# Side-chain swaps in an antibody against a DUF3240 protein

The starting design is an antibody Fv that sits against a mostly helical face of its target, a DUF3240 domain-containing protein from Campylobacterales. All structures here are computed, as is every verdict on whether a swap helps, hurts or leaves binding alone; nothing is measured.

Target: MRLSGMDIYFEIANKDTLVDLLLEEGYDDFYFFPCKRYSAGAFLISAEEQVSARRDFGLFRLFLHETEAIVLSAAIKRELKDKTIKIFVNELKEL

Starting design: VH: QVQLVQSGAEVKKPGASVKVSCKASGYGFIRHVLNWMRQAPGQGLEWMGWIPTFEGEIKYADKFQGRVTFTLDTSISTAYMELSRLRSDDTAVYYCARYRISGFLFDYWGQGTLVTVSS VL: DVVMTQSPLSLPVTLGQPASISCRSSQSLSETGADTHLHWYLQKPGQSPQLLIYKVSNRESGVPDRFSGSGSGTDFTLKISRVEAEDVGVYYCMQANYQPFTFGQGTKLEIK

Backbone model:
Amino acid sequence: MRLSGMDIYFEIANKDTLVDLLLEEGYDDFYFFPCKRYSAGAFLISAEEQVSARRDFGLFRLFLHETEAIVLSAAIKRELKDKTIKIFVNELKEL
Amino acid sequence: QVQLVQSGAEVKKPGASVKVSCKASGYGFIRHVLNWMRQAPGQGLEWMGWIPTFEGEIKYADKFQGRVTFTLDTSISTAYMELSRLRSDDTAVYYCARYRISGFLFDYWGQGTLVTVSS
Amino acid sequence: DVVMTQSPLSLPVTLGQPASISCRSSQSLSETGADTHLHWYLQKPGQSPQLLIYKVSNRESGVPDRFSGSGSGTDFTLKISRVEAEDVGVYYCMQANYQPFTFGQGTKLEIK
């Protein structure tokens, strides 16, 4: 089994929900990076979507088995169904 | 308080099928994967497979492939295990368990359901 | 399939004395940069199994600190520093590094 890095980009309003899910699933050691999402395409849309394009986002970074990442990403997408979320997985080597 | 409550004991004849239920409470049912194990009398534990409550692949252990079916009714937070073409060596206590993704470990177990297969 | 072999299978212990249970896997559970998914469960008489130790050495919430786990590779150990009457039951190791998930055959701990 290989170690993977998992990056979760989420709207900051969903931070507490994600933390609760991560802790419940046994992930109690991860990094949080506040960030802003910039998306020029969203300026052509309703005020709600324009607010979404300019809202504060967060990034959680955690390290886990690649097979855990598959299952966890599915659980997160289910929990945050219909919310803006992006999940990326990278293969890693810890030196 | 997390609970997994299973259906009552069953007595079946060889060749029949059994369907065991596992009703969950005290947690977000759709967040977790449920596993099924069994334990024959006086024997150790044997993993039968899992079913995610979210989009994901159902996994059956090869030994049970073709005889076991896992299903869900998310509206009542209930999982089901159906085992067909029962044999006397299927006599066992069947457990459902919730697994925690980190480590793929079973943190909460149902009380078990005794299935007796006798002619 | 990964075979998990426990030793001893029967473990009579005097109250207040230490106990040690060995678990050996047929293939290494310690891959480079990976957590080892080796867990210990206790099944008390008449009860369903309960998690004691996860990922080799981490105690589950509510588990007394007299329980400890250690090991790597193919060799793992559960230790009880001072056995109490409530520790009676069957102890199982389990690996979840590879499918199918597999359990050891169990170690029955009894007070003699």

The prefixes H: and L: mark the antibody's heavy and light chains, each numbered sequentially. Residues without a prefix belong to the target.

CDR-H3 occupies the middle of the site, with H:Ile101 between the helices bearing Glu25 and Val71. Around it, H:Arg31, H:His32 and H:Arg98 face an acidic patch, H:Phe54 lies along the helix from Val71 to Arg78, and CDR-L1 meets His65 and Glu68. Each design is made from the running best and compared with it.

## Design 1: threonine in place of H:Ile30

H:Ile30 in CDR-H1 rests against Arg78. How does a smaller, polar side chain fare there?

Result: It ranks better and becomes the running best. Threonine keeps the contact, and its hydroxyl may suit a charged neighbor better than pure hydrocarbon does.

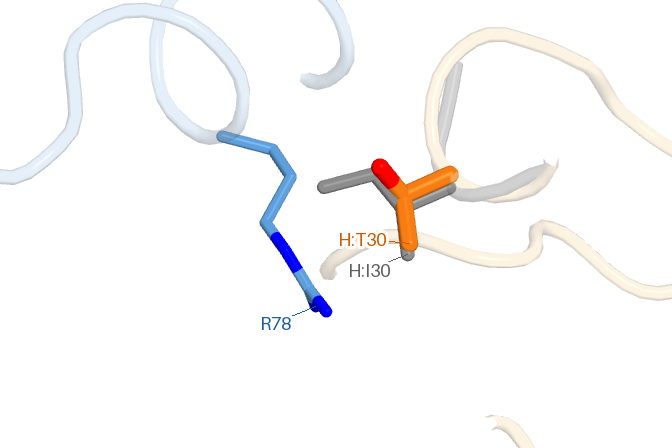
Threonine in place of H:Ile30 beside Arg78, with the old side chain gray, the new one orange and the target blue. These views use one predicted model apiece and draw its polar contacts as dashes; the text follows the consensus of the predictions, so the two can differ.

## Design 2: valine in place of H:Ile101, glutamate in place of H:Gly103, phenylalanine in place of L:Ala34

H:Ile101 nestles among Glu25, Tyr27, Glu68, Val71 and Leu72. The H:Gly103 backbone hydrogen-bonds to Glu68, while L:Ala34 in CDR-L1 grazes His65. What comes of shrinking the first and enlarging the others?

Result: The design ranks far worse, with no reliable pose. Glutamate beside Glu68 could be repelled, but the three effects cannot be separated.

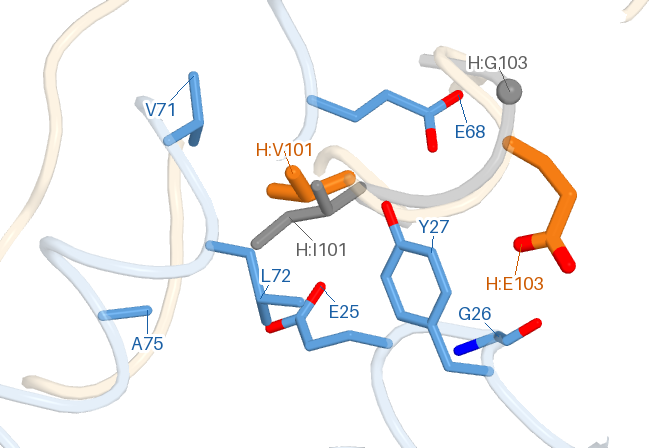
H:Val101 and H:Glu103 overlaid on the earlier pose, near Glu25, Tyr27 and Glu68.

## Design 3: histidine in place of H:Arg31, asparagine in place of H:His32, lysine in place of H:Ile101

In CDR-H1, H:Arg31 forms salt bridges with Glu24 and Glu79, and H:His32 hydrogen-bonds to Glu25. What if both change while a positive charge takes isoleucine's spot by Val71 and Leu72?

Result: Predicted binding falls sharply, and the antibody cannot be placed with confidence. Losing salt bridges and burying a charge are both plausible causes.

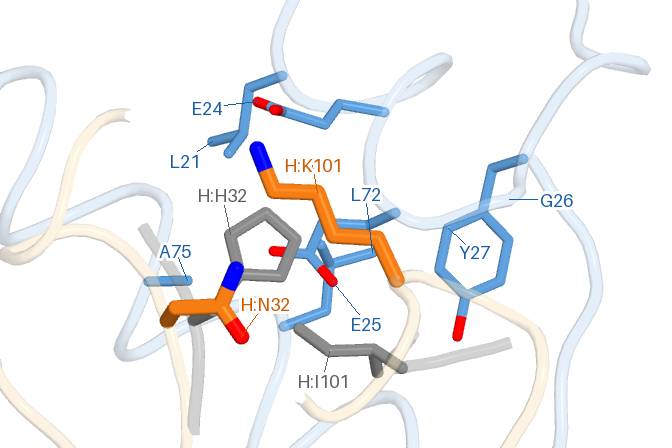
H:Lys101 and H:Asn32 overlaid on the earlier pose, near Glu24, Glu25 and Leu72.

## Design 4: glutamine in place of H:Arg31

Besides pairing with Glu24 and Glu79, this arginine leans on Leu21. What does a neutral, polar replacement do?

Result: A much weaker binder is expected, and no trustworthy pose emerges. Glutamine can hydrogen-bond, so the acidic patch probably needs arginine's charge, reach or both.

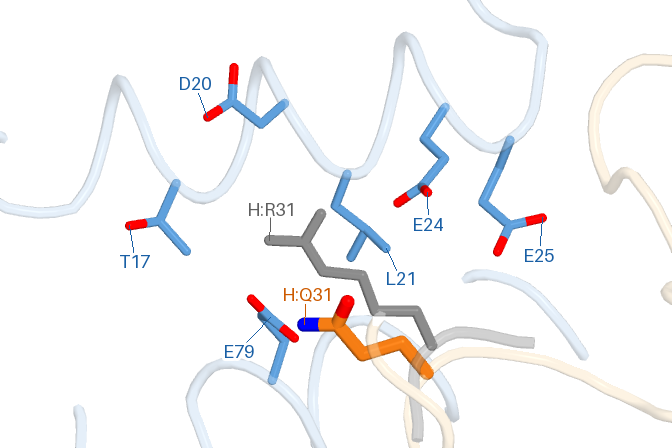
H:Gln31 overlaid on the earlier pose, near Asp20, Glu24 and Glu79.

## Design 5: leucine in place of H:Arg100, threonine in place of L:Tyr98

H:Arg100 in CDR-H3 lies against Glu25 and Gly26, whereas L:Tyr98 in CDR-L3 has no consistent target contact. How do smaller residues compare?

Result: They are far inferior by the score, leaving the pose uncertain. Removing positive charge near the acidic patch may matter, as may losing support for the loops.

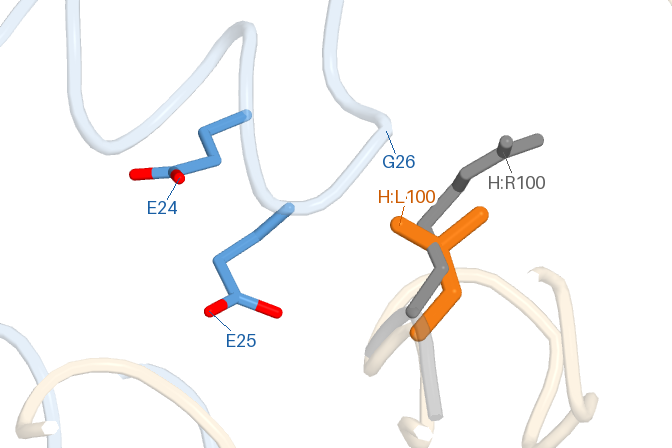
H:Leu100 with Glu24, Glu25 and Gly26.

## Design 6: aspartate in place of L:Thr32, glycine in place of L:Ala96

L:Thr32 in CDR-L1 and L:Ala96 in CDR-L3 only brush Met1. What follows from changing this edge of the interface?

Result: The pair ranks worse. Aspartate reaches Arg2, glycine makes no lasting contact, and H:Phe54 loses Val71. Glycine might loosen its loop, though neither swap is tested alone.

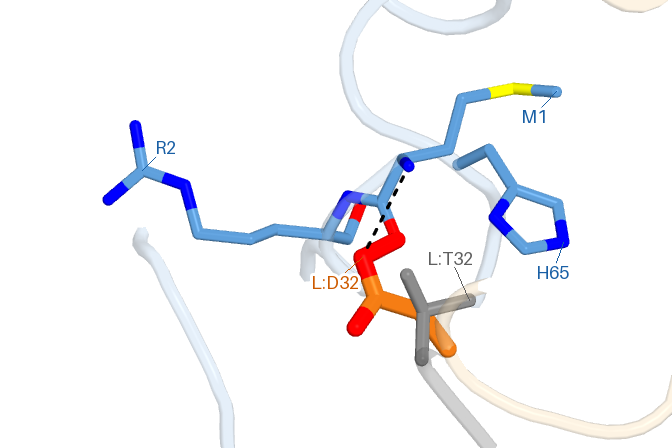
L:Asp32 with Met1, Arg2 and His65.

## Design 7: tyrosine in place of L:Ala96

With this alanine just reaching Met1, what does a large aromatic ring bring?

Result: The swap is predicted to impair binding severely, and the pose is unreliable. There is probably too little room for the ring.

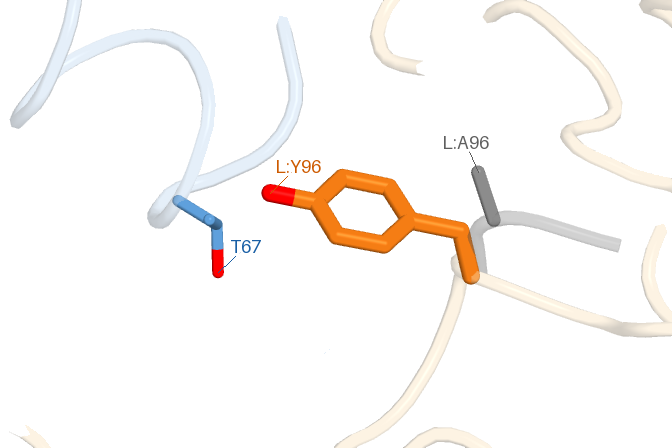
L:Tyr96 with Thr67.

## Design 8: threonine in place of H:Arg31, glycine in place of H:Arg100, tyrosine in place of L:Ala34

H:Arg31 bridges Glu24 and Glu79, H:Arg100 covers Glu25 and Gly26, and L:Ala34 skims His65. What happens with both arginines gone and a ring added?

Result: This ranks far worse and yields no convincing pose. Given design 4, losing H:Arg31 could be enough to explain it.

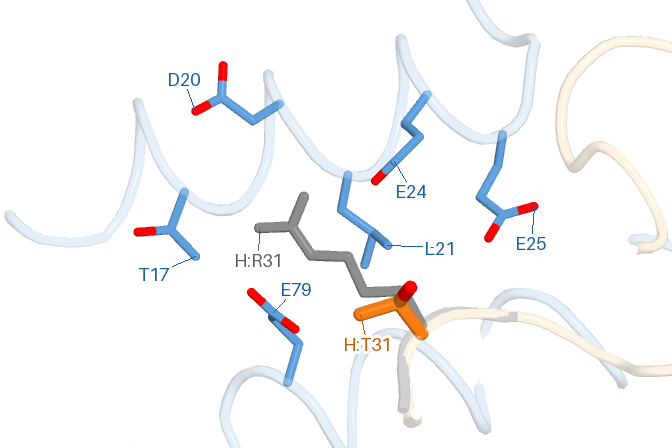
H:Thr31 overlaid on the earlier pose, near Asp20, Glu24 and Glu79.

## Design 9: glutamine in place of H:Thr30

The threonine carried from design 1 touches Arg78. Does a longer polar side chain make a difference?

Result: The ranking is about the same, so threonine stays. Glutamine only grazes Arg78 and Glu79, suggesting that close packing matters little here.

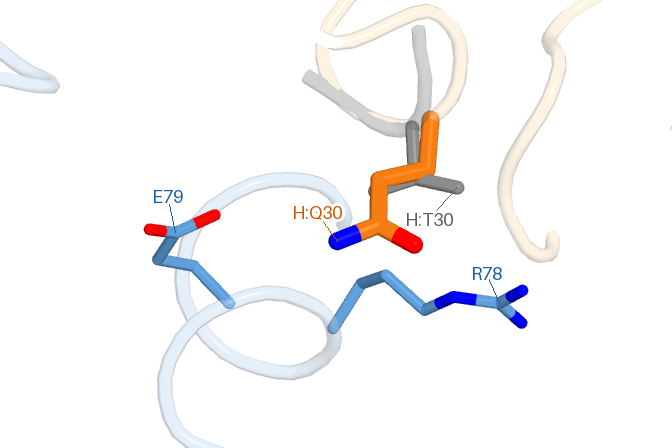
H:Gln30 with Arg78 and Glu79.

## Design 10: arginine in place of H:Ile101

This isoleucine touches acidic Glu25 and Glu68 as well as Tyr27, Val71 and Leu72. How does arginine suit those mixed surroundings?

Result: Binding is predicted to be far weaker, without a dependable pose. Despite the nearby acids, the site appears to be a hydrophobic pocket unsuited to a long, charged group.

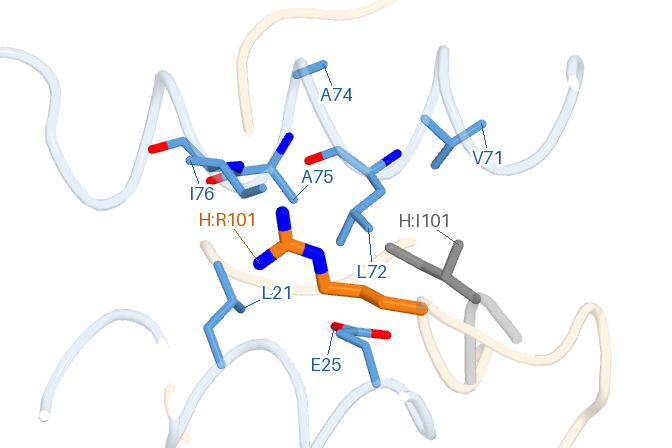
H:Arg101 overlaid on the earlier pose, near Leu21, Glu25, Val71 and Leu72.

## Design 11: alanine in place of H:Gly103

This CDR-H3 glycine meets Glu68 through a backbone hydrogen bond. What is the effect of adding a methyl group?

Result: The design ranks far worse, and its placement is unresolved. The loop may need a backbone shape that favors glycine, or may have no space for a side chain.

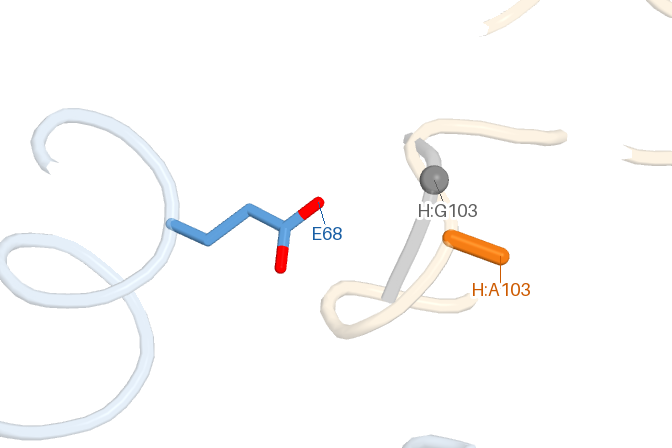
H:Ala103 overlaid on the earlier pose, beside Glu68.

## Design 12: histidine in place of H:Ser102, phenylalanine in place of L:His37

H:Ser102 in CDR-H3 bonds backbone to backbone with Glu25 and rests on Gly26 and Tyr27. L:His37 in CDR-L1 hydrogen-bonds to His65 and Glu68. How do the two new rings fare?

Result: Together they are predicted to improve binding, giving a new running best. H:His102 keeps those serine contacts and adds a hydrogen bond to Glu68. L:Phe37 gives up the hydrogen bonds but lies against Met1, His65 and Glu68. Elsewhere, H:Arg31 gains a salt bridge to Asp20 and H:Phe104 loses Val71. Either swap could account for the gain.

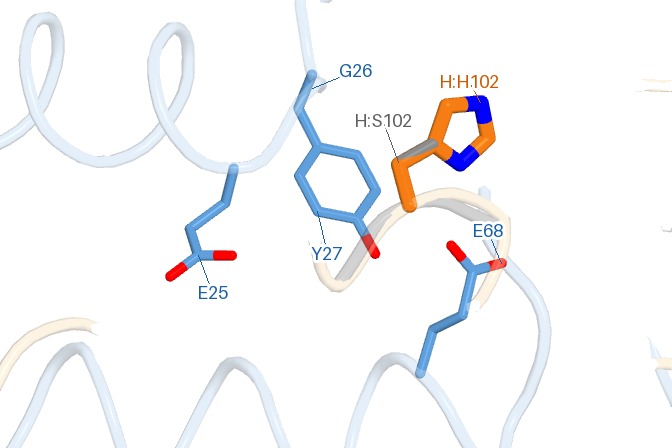
H:His102 with Glu25, Gly26, Tyr27 and Glu68.

## Design 13: arginine in place of H:His102, aspartate in place of L:Ala34

H:His102 runs along Glu25 to Tyr27 and bonds to Glu68, while L:Ala34 lightly touches Met1 and His65. What do charges do at these positions?

Result: The design is inferior by the score. Arginine trades the Glu68 bond for a salt bridge with Asp28, and aspartate settles against His65. CDR-H1 gains contacts with Glu24 but loses Asp20, Leu21 and Arg78, a shift that may outweigh the new bridge.

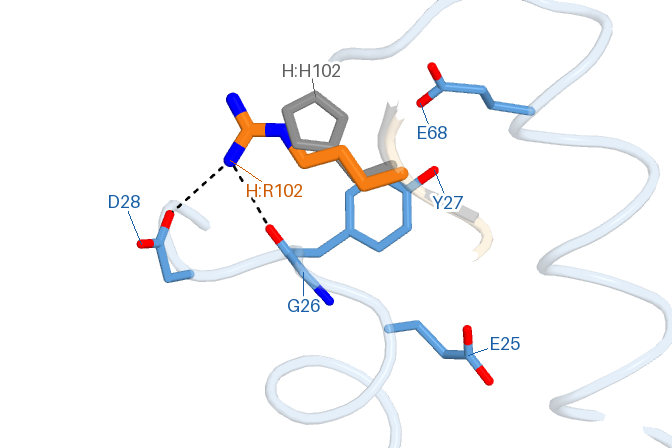
H:Arg102 with Gly26, Tyr27, Asp28 and Glu68.

## Design 14: serine in place of H:His102

The histidine's ring supplies a hydrogen bond to Glu68. What happens when serine returns and L:Phe37 remains?

Result: This ranks better and takes over as the running best. Serine's backbone bonds to Glu25 and Tyr27, and its small size probably fits the loop more easily. Only L:Phe37 now separates this design from design 1, so phenylalanine earns the credit for design 12, perhaps through better packing by Met1.

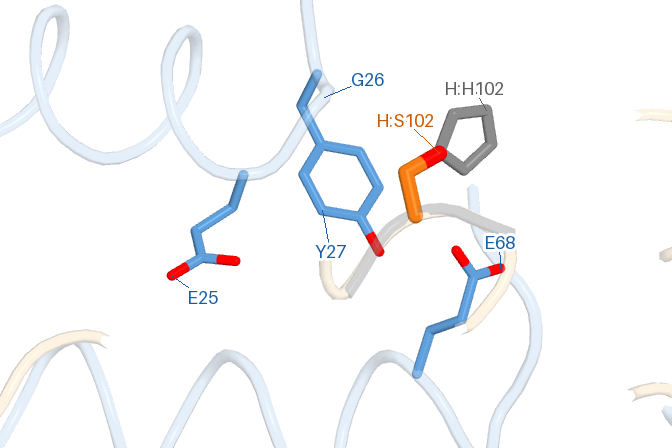
H:Ser102 with Glu25, Gly26, Tyr27 and Glu68.

## Design 15: glycine in place of H:Thr53

H:Thr53 in CDR-H2 makes no persistent target contact. Does removing its side chain matter?

Result: Predicted binding is essentially unchanged, and threonine is kept. Glycine brushes Arg78. H:Arg98 loses its salt bridge to Glu24, possibly offset by H:His32 regaining its packing against Glu25 and H:Phe104 against Val71.

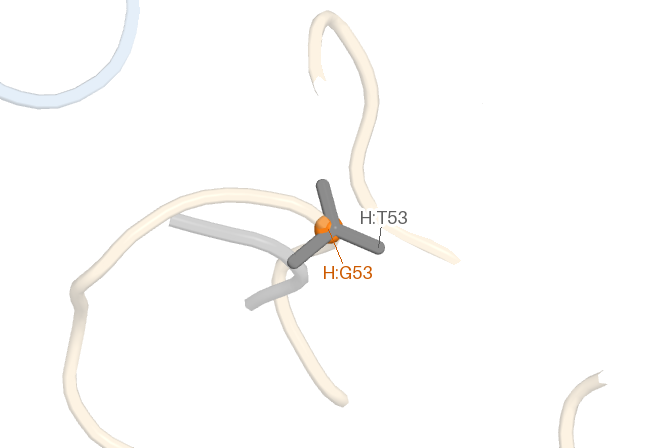
Glycine in place of H:Thr53, with no target residue near enough to draw.

## Design 16: methionine in place of H:Tyr99, aspartate in place of L:Thr32, phenylalanine in place of L:Gln99

H:Tyr99 in CDR-H3 skims Glu25 and Val71. Neither L:Thr32 nor CDR-L3's L:Gln99 holds a target contact in the running best. What comes of changing all three?

Result: The design is expected to be a stronger binder, and all three swaps carry forward. The new residues themselves touch little: methionine still skims Glu25 and Val71, aspartate grazes Leu3, and phenylalanine has no stable contact. However, H:Trp50 now meets Val71 and H:Phe104 meets Met1, while H:Ile101 and H:Gly103 lose some backbone hydrogen bonding. The loops may be settling differently, but no single swap can be credited.

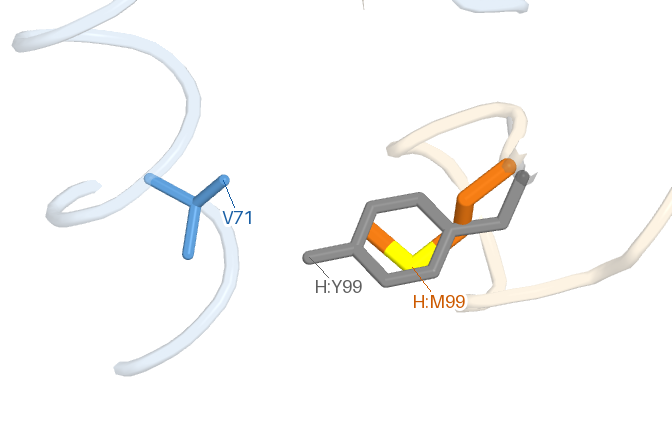
H:Met99 with Val71.

## Design 17: leucine in place of H:Ile101, glutamine in place of L:Phe37, isoleucine in place of L:Ala96

H:Ile101 fills the pocket by Tyr27 and Leu72, L:Phe37 covers Met1, His65 and Glu68, and L:Ala96 brushes Met1. How do an isomer, an amide and extra bulk compare?

Result: They rank worse. Leucine stays in the pocket but loses Glu68, glutamine exchanges the ring's packing for a hydrogen bond to His65, and L:Ile96 still only brushes Met1. H:Trp50 and H:Phe104 both leave Val71, so reduced packing is a likely cause.

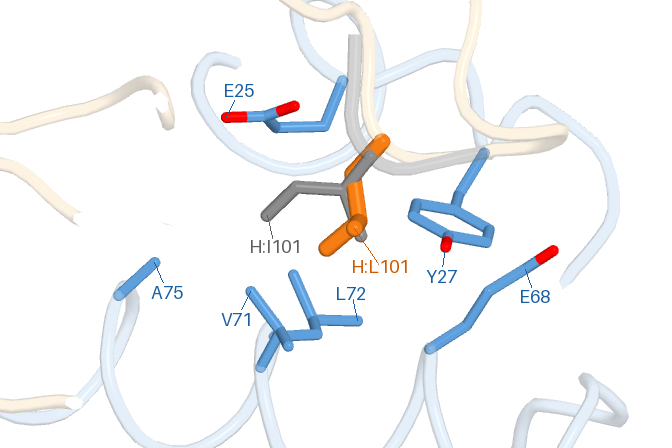
H:Leu101 with Glu25, Tyr27, Glu68, Val71 and Leu72.

## Design 18: asparagine in place of H:His32, tyrosines in place of H:Gly103 and H:Phe104

H:His32 hydrogen-bonds to Glu24 and Glu25. In CDR-H3, H:Gly103 grazes Glu68 and H:Phe104 spans Met1, Thr67, Glu68 and Val71. What does this combination do?

Result: It is far inferior by the score. Asparagine loses hold of the target, and H:Tyr103 adds no real contact. H:Tyr104 bonds to the Glu68 backbone but leaves Val71, while CDR-H1 also loses Asp20, Leu21 and Arg78. Design 11 makes the glycine swap a suspect, though the others may contribute.

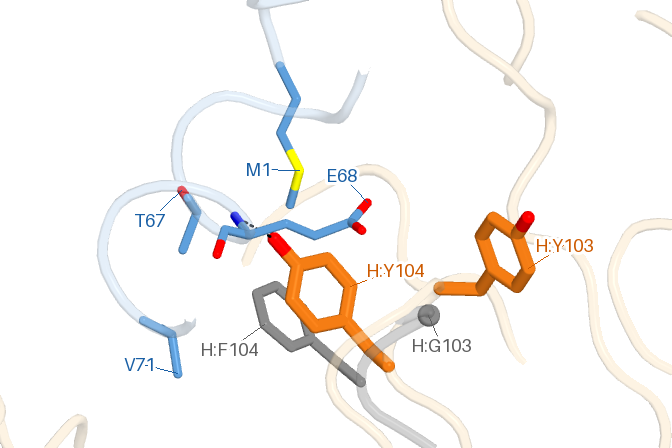
H:Tyr103 and H:Tyr104 with Met1, Thr67, Glu68 and Val71.

## The final design

Design 16 is the best of the series and ranks far above the start, with a confidently predicted interface. It carries H:Thr30, H:Met99, L:Asp32, L:Phe37 and L:Phe99.

Final sequence: VH: QVQLVQSGAEVKKPGASVKVSCKASGYGFTRHVLNWMRQAPGQGLEWMGWIPTFEGEIKYADKFQGRVTFTLDTSISTAYMELSRLRSDDTAVYYCARMRISGFLFDYWGQGTLVTVSS VL: DVVMTQSPLSLPVTLGQPASISCRSSQSLSEDGADTFLHWYLQKPGQSPQLLIYKVSNRESGVPDRFSGSGSGTDFTLKISRVEAEDVGVYYCMQANYFPFTFGQGTKLEIK

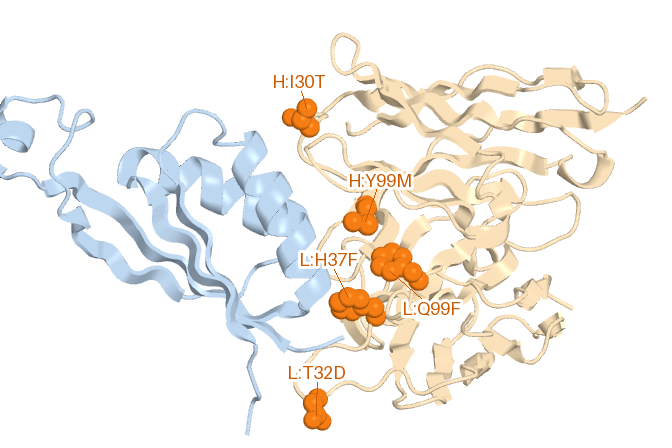
The final complex, with the target pale blue, the antibody pale orange and side chains that differ from the start as orange spheres.

## What this target wants from a binder

The predictions favor a hydrophobic center, with H:Ile101 between the helices and the rings of H:Trp50, H:Phe54 and H:Phe104 around Val71. Beside Met1 and His65, they prefer nonpolar L:Phe37 to a hydrogen-bonding histidine. At the acidic patch, they favor H:Arg31 reaching Asp20, Glu24 and Glu79, supported by H:His32, H:Arg98 and H:Arg100.

Small residues are preferred at H:Ser102, H:Gly103 and L:Ala96. The rim is more forgiving, accepting either threonine or glutamine at H:30 and either threonine or glycine at H:53.

The clearest things to avoid, by these predictions, are neutralizing H:Arg31, putting a long, charged side chain at H:101, giving H:Gly103 a side chain and crowding L:96 with a large ring.